Scientist: How should a small protein cover a surface where greasy leucines and alanines lie among threonines and charged side chains? That is the problem at this mostly helical site on a VapC family toxin, from a type II toxin-antitoxin system of Sphaerotilaceae.

The target is: MNVLTLDASAAAAWLLPDEASDAADLLYQQVLGQQTRLQAPGLWSWEVGNLLRMAARRGRLSDADCTQAIAQLGRAQVQLEGPPDEARMQTTLTLARQAVLTYYDASYLEQALRTGTGLATKDSALRQAALRAGVPCIPL

The starting minibinder, 93 residues long, is: SIKEIIKITKKALKSAKYMLKNGYDKKAFKKLKEDAKKLKESGNPYATLLYEVVPNGRLDNSDISPEERKLMLEFLIEIIEDLLKEKEEELKQ

Backbone model:
Amino acid sequence: MNVLTLDASAAAAWLLPDEASDAADLLYQQVLGQQTRLQAPGLWSWEVGNLLRMAARRGRLSDADCTQAIAQLGRAQVQLEGPPDEARMQTTLTLARQAVLTYYDASYLEQALRTGTGLATKDSALRQAALRAGVPCIPL
Amino acid sequence: SIKEIIKITKKALKSAKYMLKNGYDKKAFKKLKEDAKKLKESGNPYATLLYEVVPNGRLDNSDISPEERKLMLEFLIEIIEDLLKEKEEELKQ
Repeated sequence: MNVLTLDASAAAAWLLPDEASDAADLLYQQVLGQQTRLQAPGLWSWEVGNLLRMAARRGRLSDADCTQAIAQLGRAQVQLEGPPDEARMQTTLTLARQAVLTYYDASYLEQALRTGTGLATKDSALRQAALRAGVPCIPL
Repeated sequence: SIKEIIKITKKALKSAKYMLKNGYDKKAFKKLKEDAKKLKESGNPYATLLYEVVPNGRLDNSDISPEERKLMLEFLIEIIEDLLKEKEEELKQ
């Protein structure tokens, strides 16, 4: 079983028609087929919710599209990690500084590092930080 | 102790810098892993991060390019140097 840590930008490739790609579709099919399992910090659900809200405000999705997008995410069964304890917060802050990332982006990289997974992200800063840390990024 | 952490951190730095200059070396990598494991017992966030990156960062993967290995080693060295700087400043207090 392949396990990947996923950020909100990777989910956007499934939910927003103008961000779709063959690689993102392949990942989604691998997840539905249970060949790949996805994990993320609990933060991910908040970021995806905000992503959908902003897309609706900009006319990229209808309200009905947002409802269907949430259902589509539910089928992926992303396993969410509980909130960090103090020690993990301090490690994540240290990583954010060392890798020149926001705290939110660092939380995705920290989980991938700690659990030994690859990372699914379209964010260029996060991909560069992952490269430096030796975390493989899947194509999206 | 702070002095012991500094000693081990300096050894880790030597191993990482050796590999940056000379390329991947199995003995240096093994020493770096051992030192990172000892350092993580301190609970220090830099030490925890080092321990996450060294065994999981694929530094010993034969498929990575010399350029990618250099980037990884430079990142490790930055972490180790910041740990060392922090502990040397603590010792002065």

Colleague: Every structure and verdict here comes from computed predictions, not measured affinities. Each mutant carries swaps in the binder and is compared with the template, the best design so far.

Scientist: Val53, in the binder's third helix, rests on target Leu113. Is V53E an upgrade?

Colleague: No, a large predicted downgrade. No reliable pose emerges, probably because burying a carboxylate against leucine is costly.

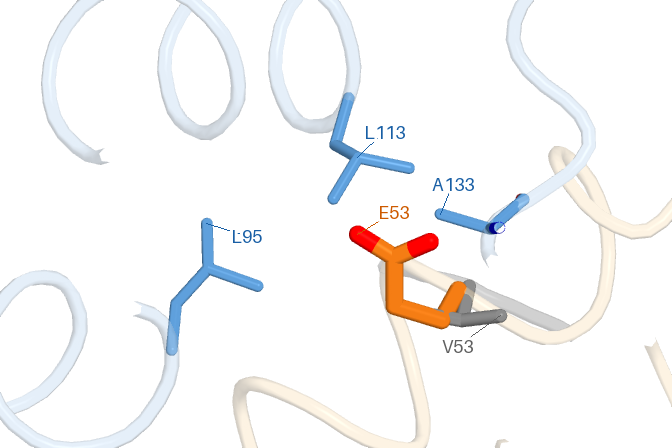
V53E laid onto the earlier pose, with the old side chain gray, the new one orange, and target Leu95, Leu113 and Ala133 blue. Here and below, any dashes link polar atoms that lie close in one sampled model; only those that persist from model to model count as bonds in the text.

Scientist: Glu68, in the fourth helix, touches target Leu131. With E68F, would the modelled binder hold on more firmly?

Colleague: No, far less firmly, by prediction. Its placement becomes uncertain, so contacts cannot explain why a ring fares badly beside this leucine.

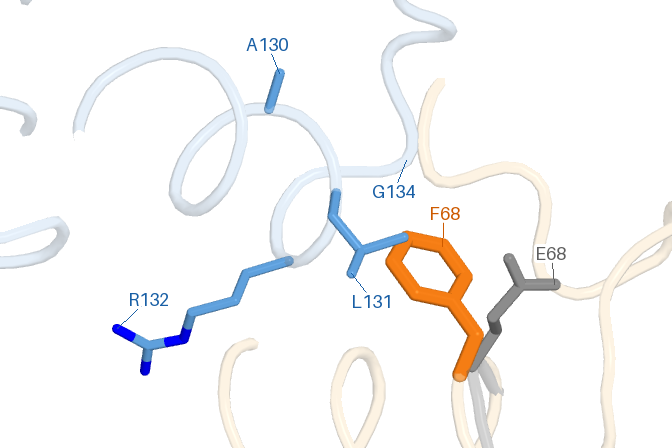
E68F laid onto the earlier pose, near target Leu131 and Arg132.

Scientist: Back to Val53, against target Leu113. Is it true that V53M leaves computed binding unaffected?

Colleague: No, predicted binding rises, and this becomes the template. Met53 touches target Leu113 and also Ala133, so a longer, flexible nonpolar chain seems to fill the space better. Binder Pro45, Tyr46 and Leu49 gain contacts too, though Arg58 loses a hydrogen bond.

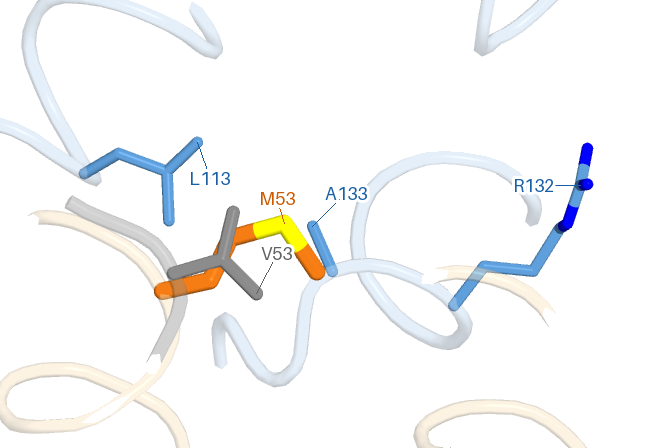
V53M with target Leu113, Arg132 and Ala133.

Scientist: Leu49, in the third helix, nestles against target Thr91, Thr94 and Leu95. Is the L49F mutant expected to bind less well than the template?

Colleague: Yes, predicted binding is much weaker. The mutant finds no convincing pose; perhaps a rigid ring cannot fit where branched leucine does.

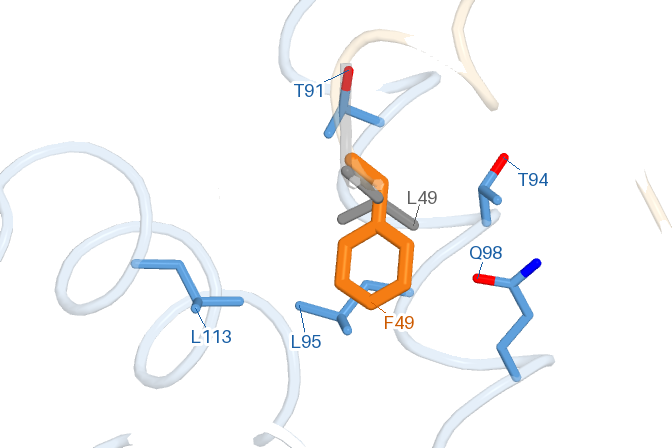
L49F with target Thr91, Thr94 and Leu95.

Scientist: Does L49W, replacing that same leucine, strengthen the predicted hold?

Colleague: No, modelled binding gets far weaker. Trp49 touches target Leu95 and Leu113 but leaves the threonines, while binder Thr48, Glu52 and Ile79 lose contacts. Its bulk may pry the surfaces apart.

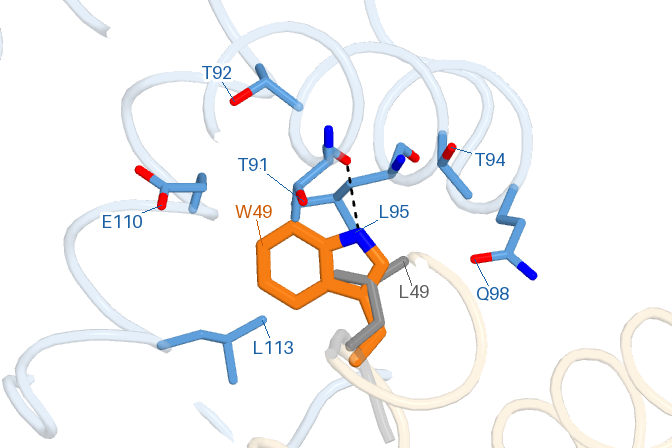
L49W with target Thr91, Thr94, Leu95 and Leu113.

Scientist: Take Glu68 again, on target Leu131. Claim: the E68V mutant and the template are expected to bind about equally. True or false?

Colleague: True, by prediction, so the template stays. Val68 still touches Leu131, suggesting that this contact needs no charge. Binder Arg58 regains a hydrogen bond to the target backbone while binder Asn56 loses one.

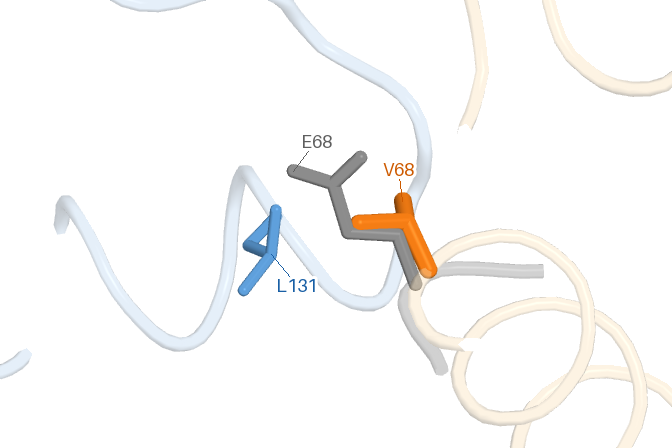
E68V beside target Leu131.

Scientist: Glu52, in the third helix, lies against target Leu113 and Arg114, close to Glu110. Is E52Y an upgrade?

Colleague: Yes, a predicted upgrade, and the new template. Tyr52 keeps the packing on Leu113 and Arg114, and probably helps by removing the repulsion between neighboring acids.

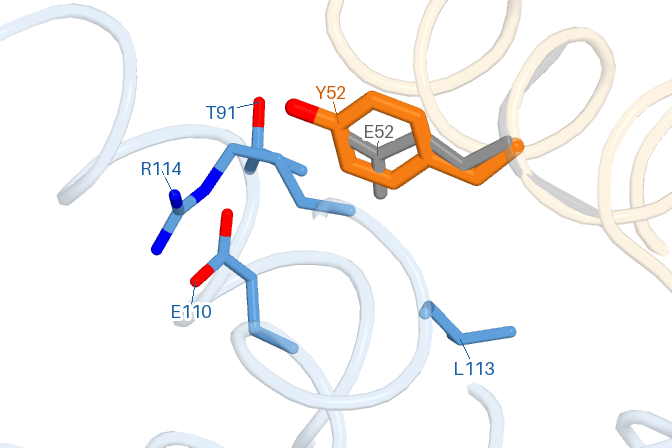
E52Y with target Glu110, Leu113 and Arg114.

Scientist: If E68D shortened the acid touching target Leu131, would the modelled binder hold on more firmly?

Colleague: No, about as firmly in the prediction, and the swap is not kept. Asp68 still reaches Leu131, so the extra length appears dispensable.

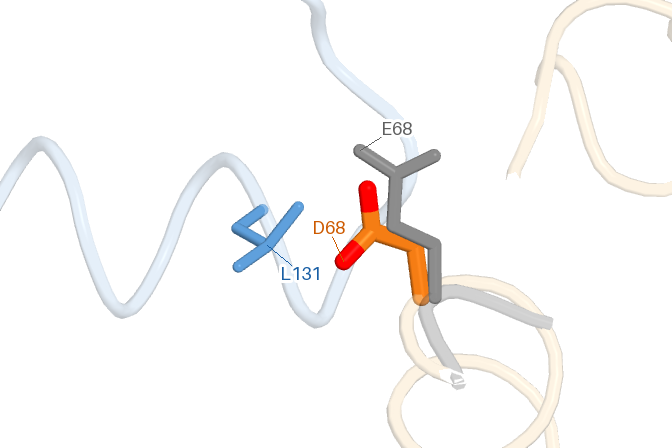
E68D beside target Leu131.

Scientist: In the third helix, Pro45 meets target Gln90 and Thr94, and Tyr52 covers target Leu113 and Arg114. Is it true that P45W with Y52S leaves predicted binding unaffected?

Colleague: No, computed binding drops sharply. Trp45 touches target Ala87 and Gln90, Ser52 keeps only Leu113, and binder Thr48 and Leu49 lose their threonine contacts. The helix may be unseated, but neither swap can be blamed alone.

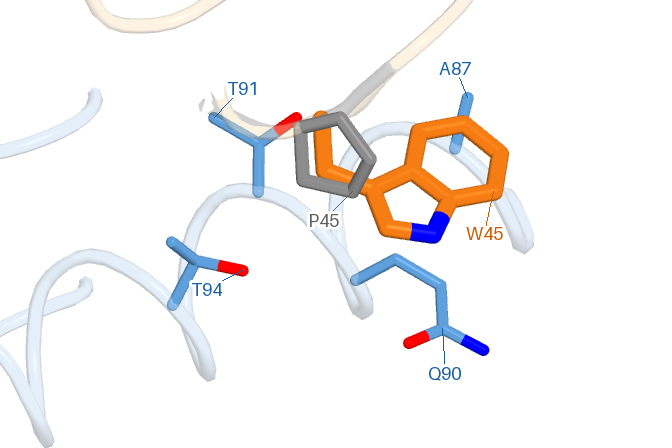
P45W with target Ala87, Gln90 and Thr94.

Scientist: Leu49 still sits on target Thr91, Thr94 and Leu95. With Tyr52 now in the template, is an L49F mutant expected to bind less well?

Colleague: Yes, it is predicted to bind far less well. Phe49 now has a pose, touching target Leu95, Gln98 and Leu113, but it misses the threonines. That again suggests a shape mismatch.

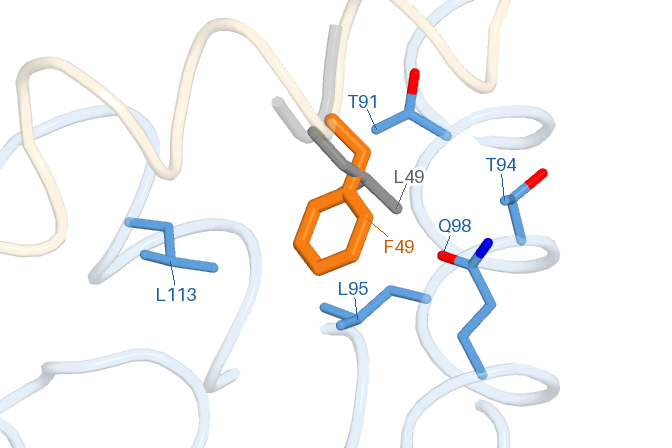
L49F with target Thr91, Thr94, Leu95, Gln98 and Leu113.

Scientist: E68R reverses the charge next to target Leu131. Does it strengthen the modelled hold?

Colleague: No, predicted binding stays roughly level, and Glu68 remains. Arg68 touches Leu131 too, while contacts from binder Asn56 and Arg58 rearrange. Charge seems unimportant at position 68.

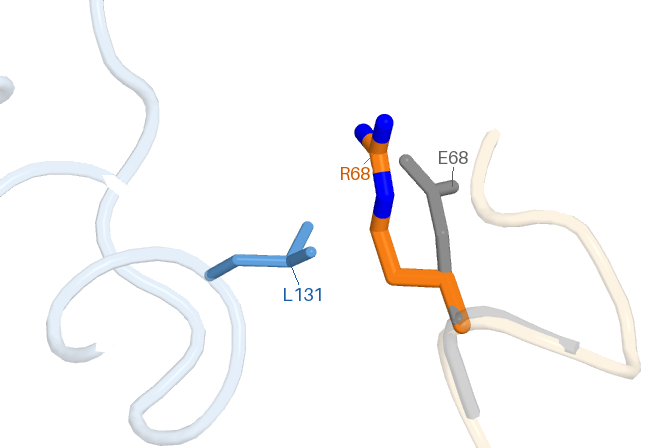
E68R beside target Leu131.

Scientist: Loop residue Asn56 hydrogen-bonds to the backbone of target Leu113, and fourth-helix Met72 touches target Gly134. Claim: the mutant with N56R and M72L is predicted to bind about as well as the template. True or false?

Colleague: True, as modelled, and neither is kept. Arg56 preserves the bond and touches target Gly116, while Leu72 shifts to target Ala133. These may be equivalent contacts, though opposing effects could also cancel.

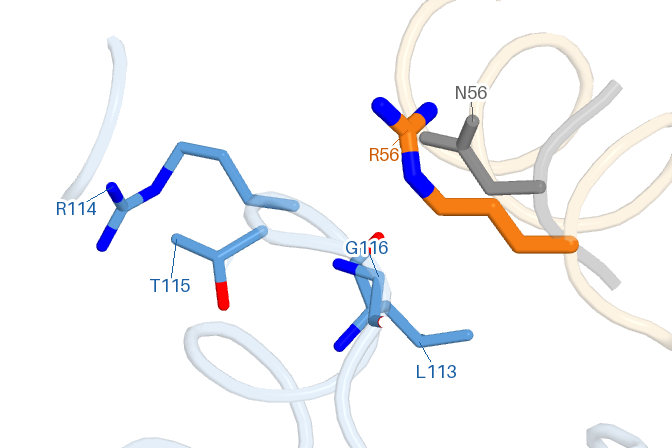
N56R with target Leu113, Arg114 and Gly116.

Scientist: In the fourth helix, Leu71 leans on target Leu131 and Asp82 hydrogen-bonds to target Gln98. Is L71I with D82S an upgrade?

Colleague: Yes, a computed upgrade, and both enter the template. Ile71 lies against target Arg132, and Ser82 keeps the bond to Gln98. The helix may sit more comfortably, but the contacts offer no clear reason, and the swaps' effects cannot be separated.

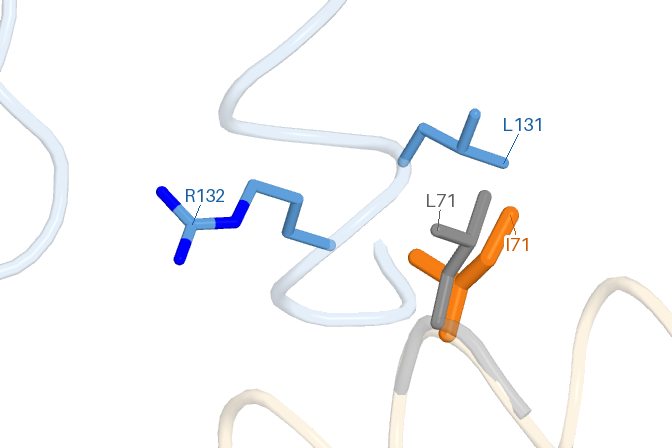
L71I with target Leu131 and Arg132.

Scientist: On that helix, Glu78 forms a salt bridge with target Arg132, and Ile79 grazes target Gln98. With E78D and I79S, would the modelled binder hold on more firmly?

Colleague: No, less firmly, by prediction. Both new residues only brush Gln98, and the bridge is gone. Aspartate may be too short to reach, although losing isoleucine could also matter.

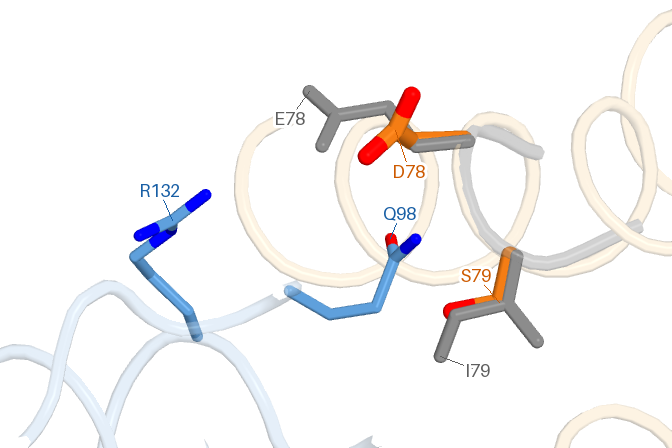
E78D and I79S with target Gln98 and Arg132.

Scientist: Ser1, at the binder's tip, makes no lasting target contact. Is it true that S1G leaves computed binding unaffected?

Colleague: Yes, predicted binding is essentially unaffected, presumably because glycine makes no lasting contact either. Ser1 stays.

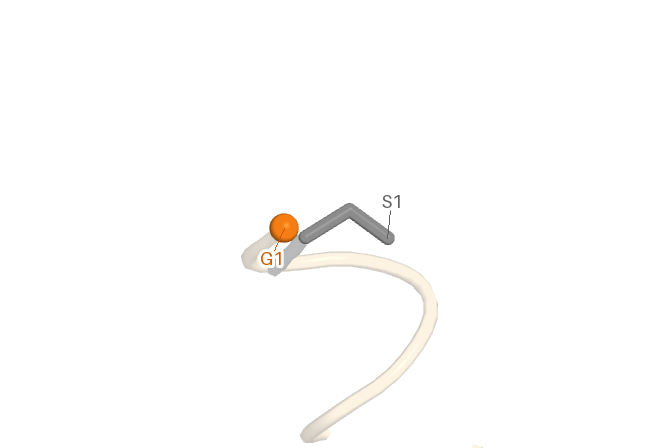
S1G, with no target residue near enough to draw.

Scientist: Phe75, in the fourth helix, spans target Gln98, Ala99, Arg132 and Ala133. Is the F75L mutant expected to bind less well than the template?

Colleague: Yes, predicted binding is weaker. Leu75 loses Ala99 and keeps the rest, so it probably fills the space less completely.

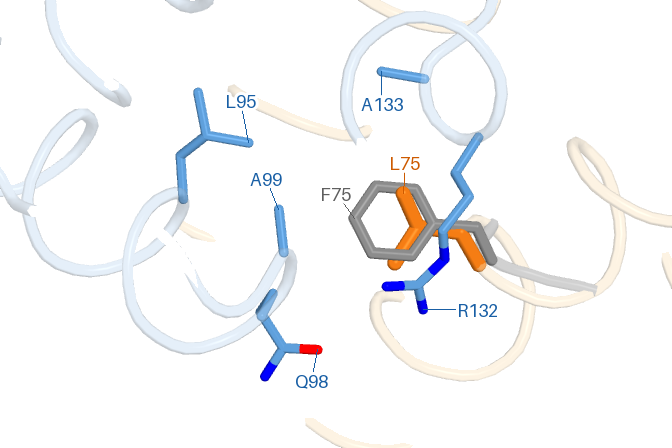
F75L with target Gln98, Ala99, Arg132 and Ala133.

Scientist: In this template, Tyr52 covers target Leu113 and Arg114 and also hydrogen-bonds to target Glu110. Does reverting with Y52E strengthen the predicted hold?

Colleague: No, modelled binding weakens. Glu52 keeps the packing but trades the hydrogen bond for a like charge beside Glu110, supporting the idea of repulsion.

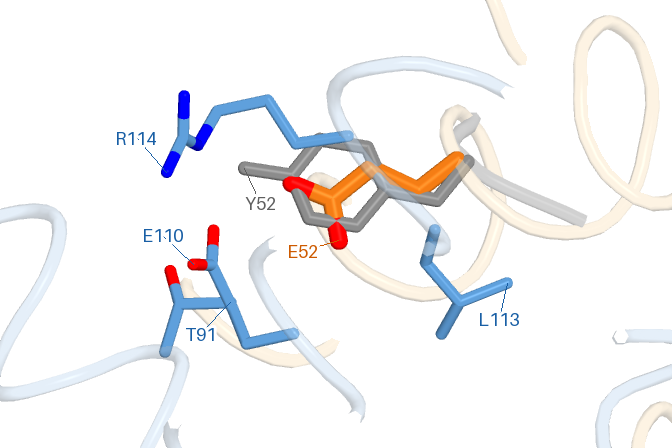
Y52E with target Glu110, Leu113 and Arg114.

Scientist: Consider Leu49, against target Thr91, Thr94 and Leu95. Claim: the L49H mutant and the template are expected to bind about equally. True or false?

Colleague: False; the mutant is predicted to bind far worse. His49 keeps those neighbors and even hydrogen-bonds to the Thr91 backbone, so contacts alone do not explain it. A flat, polar ring may fit poorly and be costly to strip of water.

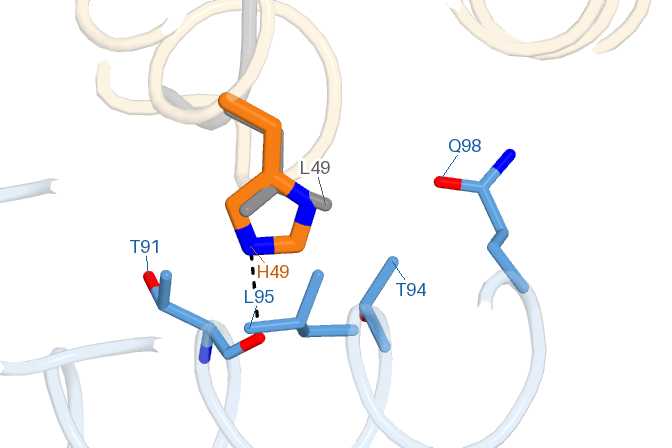
L49H with target Thr91, Thr94 and Leu95.

Scientist: Loop residue Arg58 hydrogen-bonds to the backbone of target Gly134 and lies on target Pro136. Is R58P an upgrade?

Colleague: No, a predicted downgrade. Pro58 merely touches Gly134, and binder Asn56 loses its bond to the backbone of target Arg114. Proline cannot donate a hydrogen bond and may also reshape the loop.

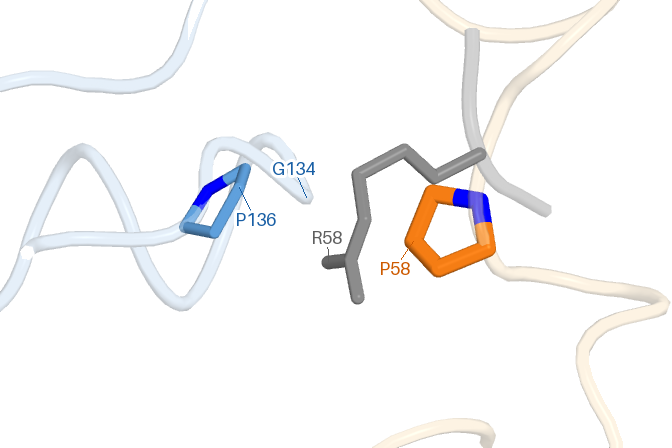
R58P with target Gly134 and Pro136.

Scientist: Which design comes out best overall?

Colleague: The one carrying V53M, E52Y, L71I and D82S. It is predicted to be far better than the start, with a confidently modelled interface.

Its sequence is: SIKEIIKITKKALKSAKYMLKNGYDKKAFKKLKEDAKKLKESGNPYATLLYYMVPNGRLDNSDISPEERKIMLEFLIEIIESLLKEKEEELKQ

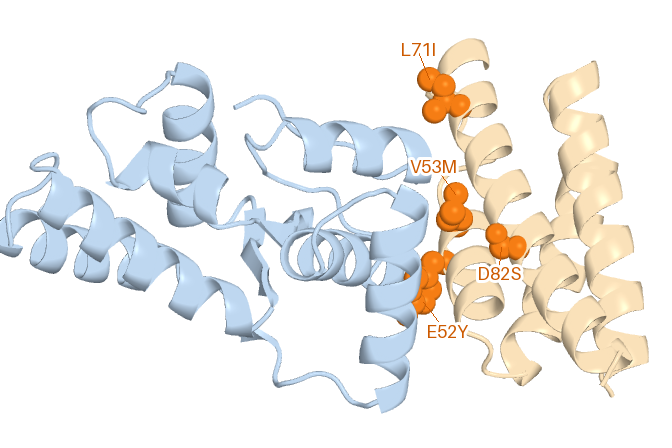
The final complex, with the target pale blue, the binder pale orange and the side chains that differ from the start as orange spheres.

Scientist: So what does this target want from a binder?

Colleague: On the third helix, the predictions favor leucine at 49 against target Thr91, Thr94 and Leu95, tyrosine at 52 beside target Glu110, and a flexible nonpolar methionine at 53 reaching target Ala133. In the loop, they favor hydrogen-bond donors at 56 and 58 facing the target backbone.

On the fourth helix, they favor phenylalanine's broad ring at 75. Evidence from paired swaps also supports Ile71 with Ser82, and keeping Ile79 with Glu78, which reaches target Arg132. Position 68 tolerates valine or either charge, though phenylalanine fares badly there in the starting design.

The predictions disfavor rings at 49, glutamate at 52 or 53, proline at 58, and Trp45 combined with Ser52.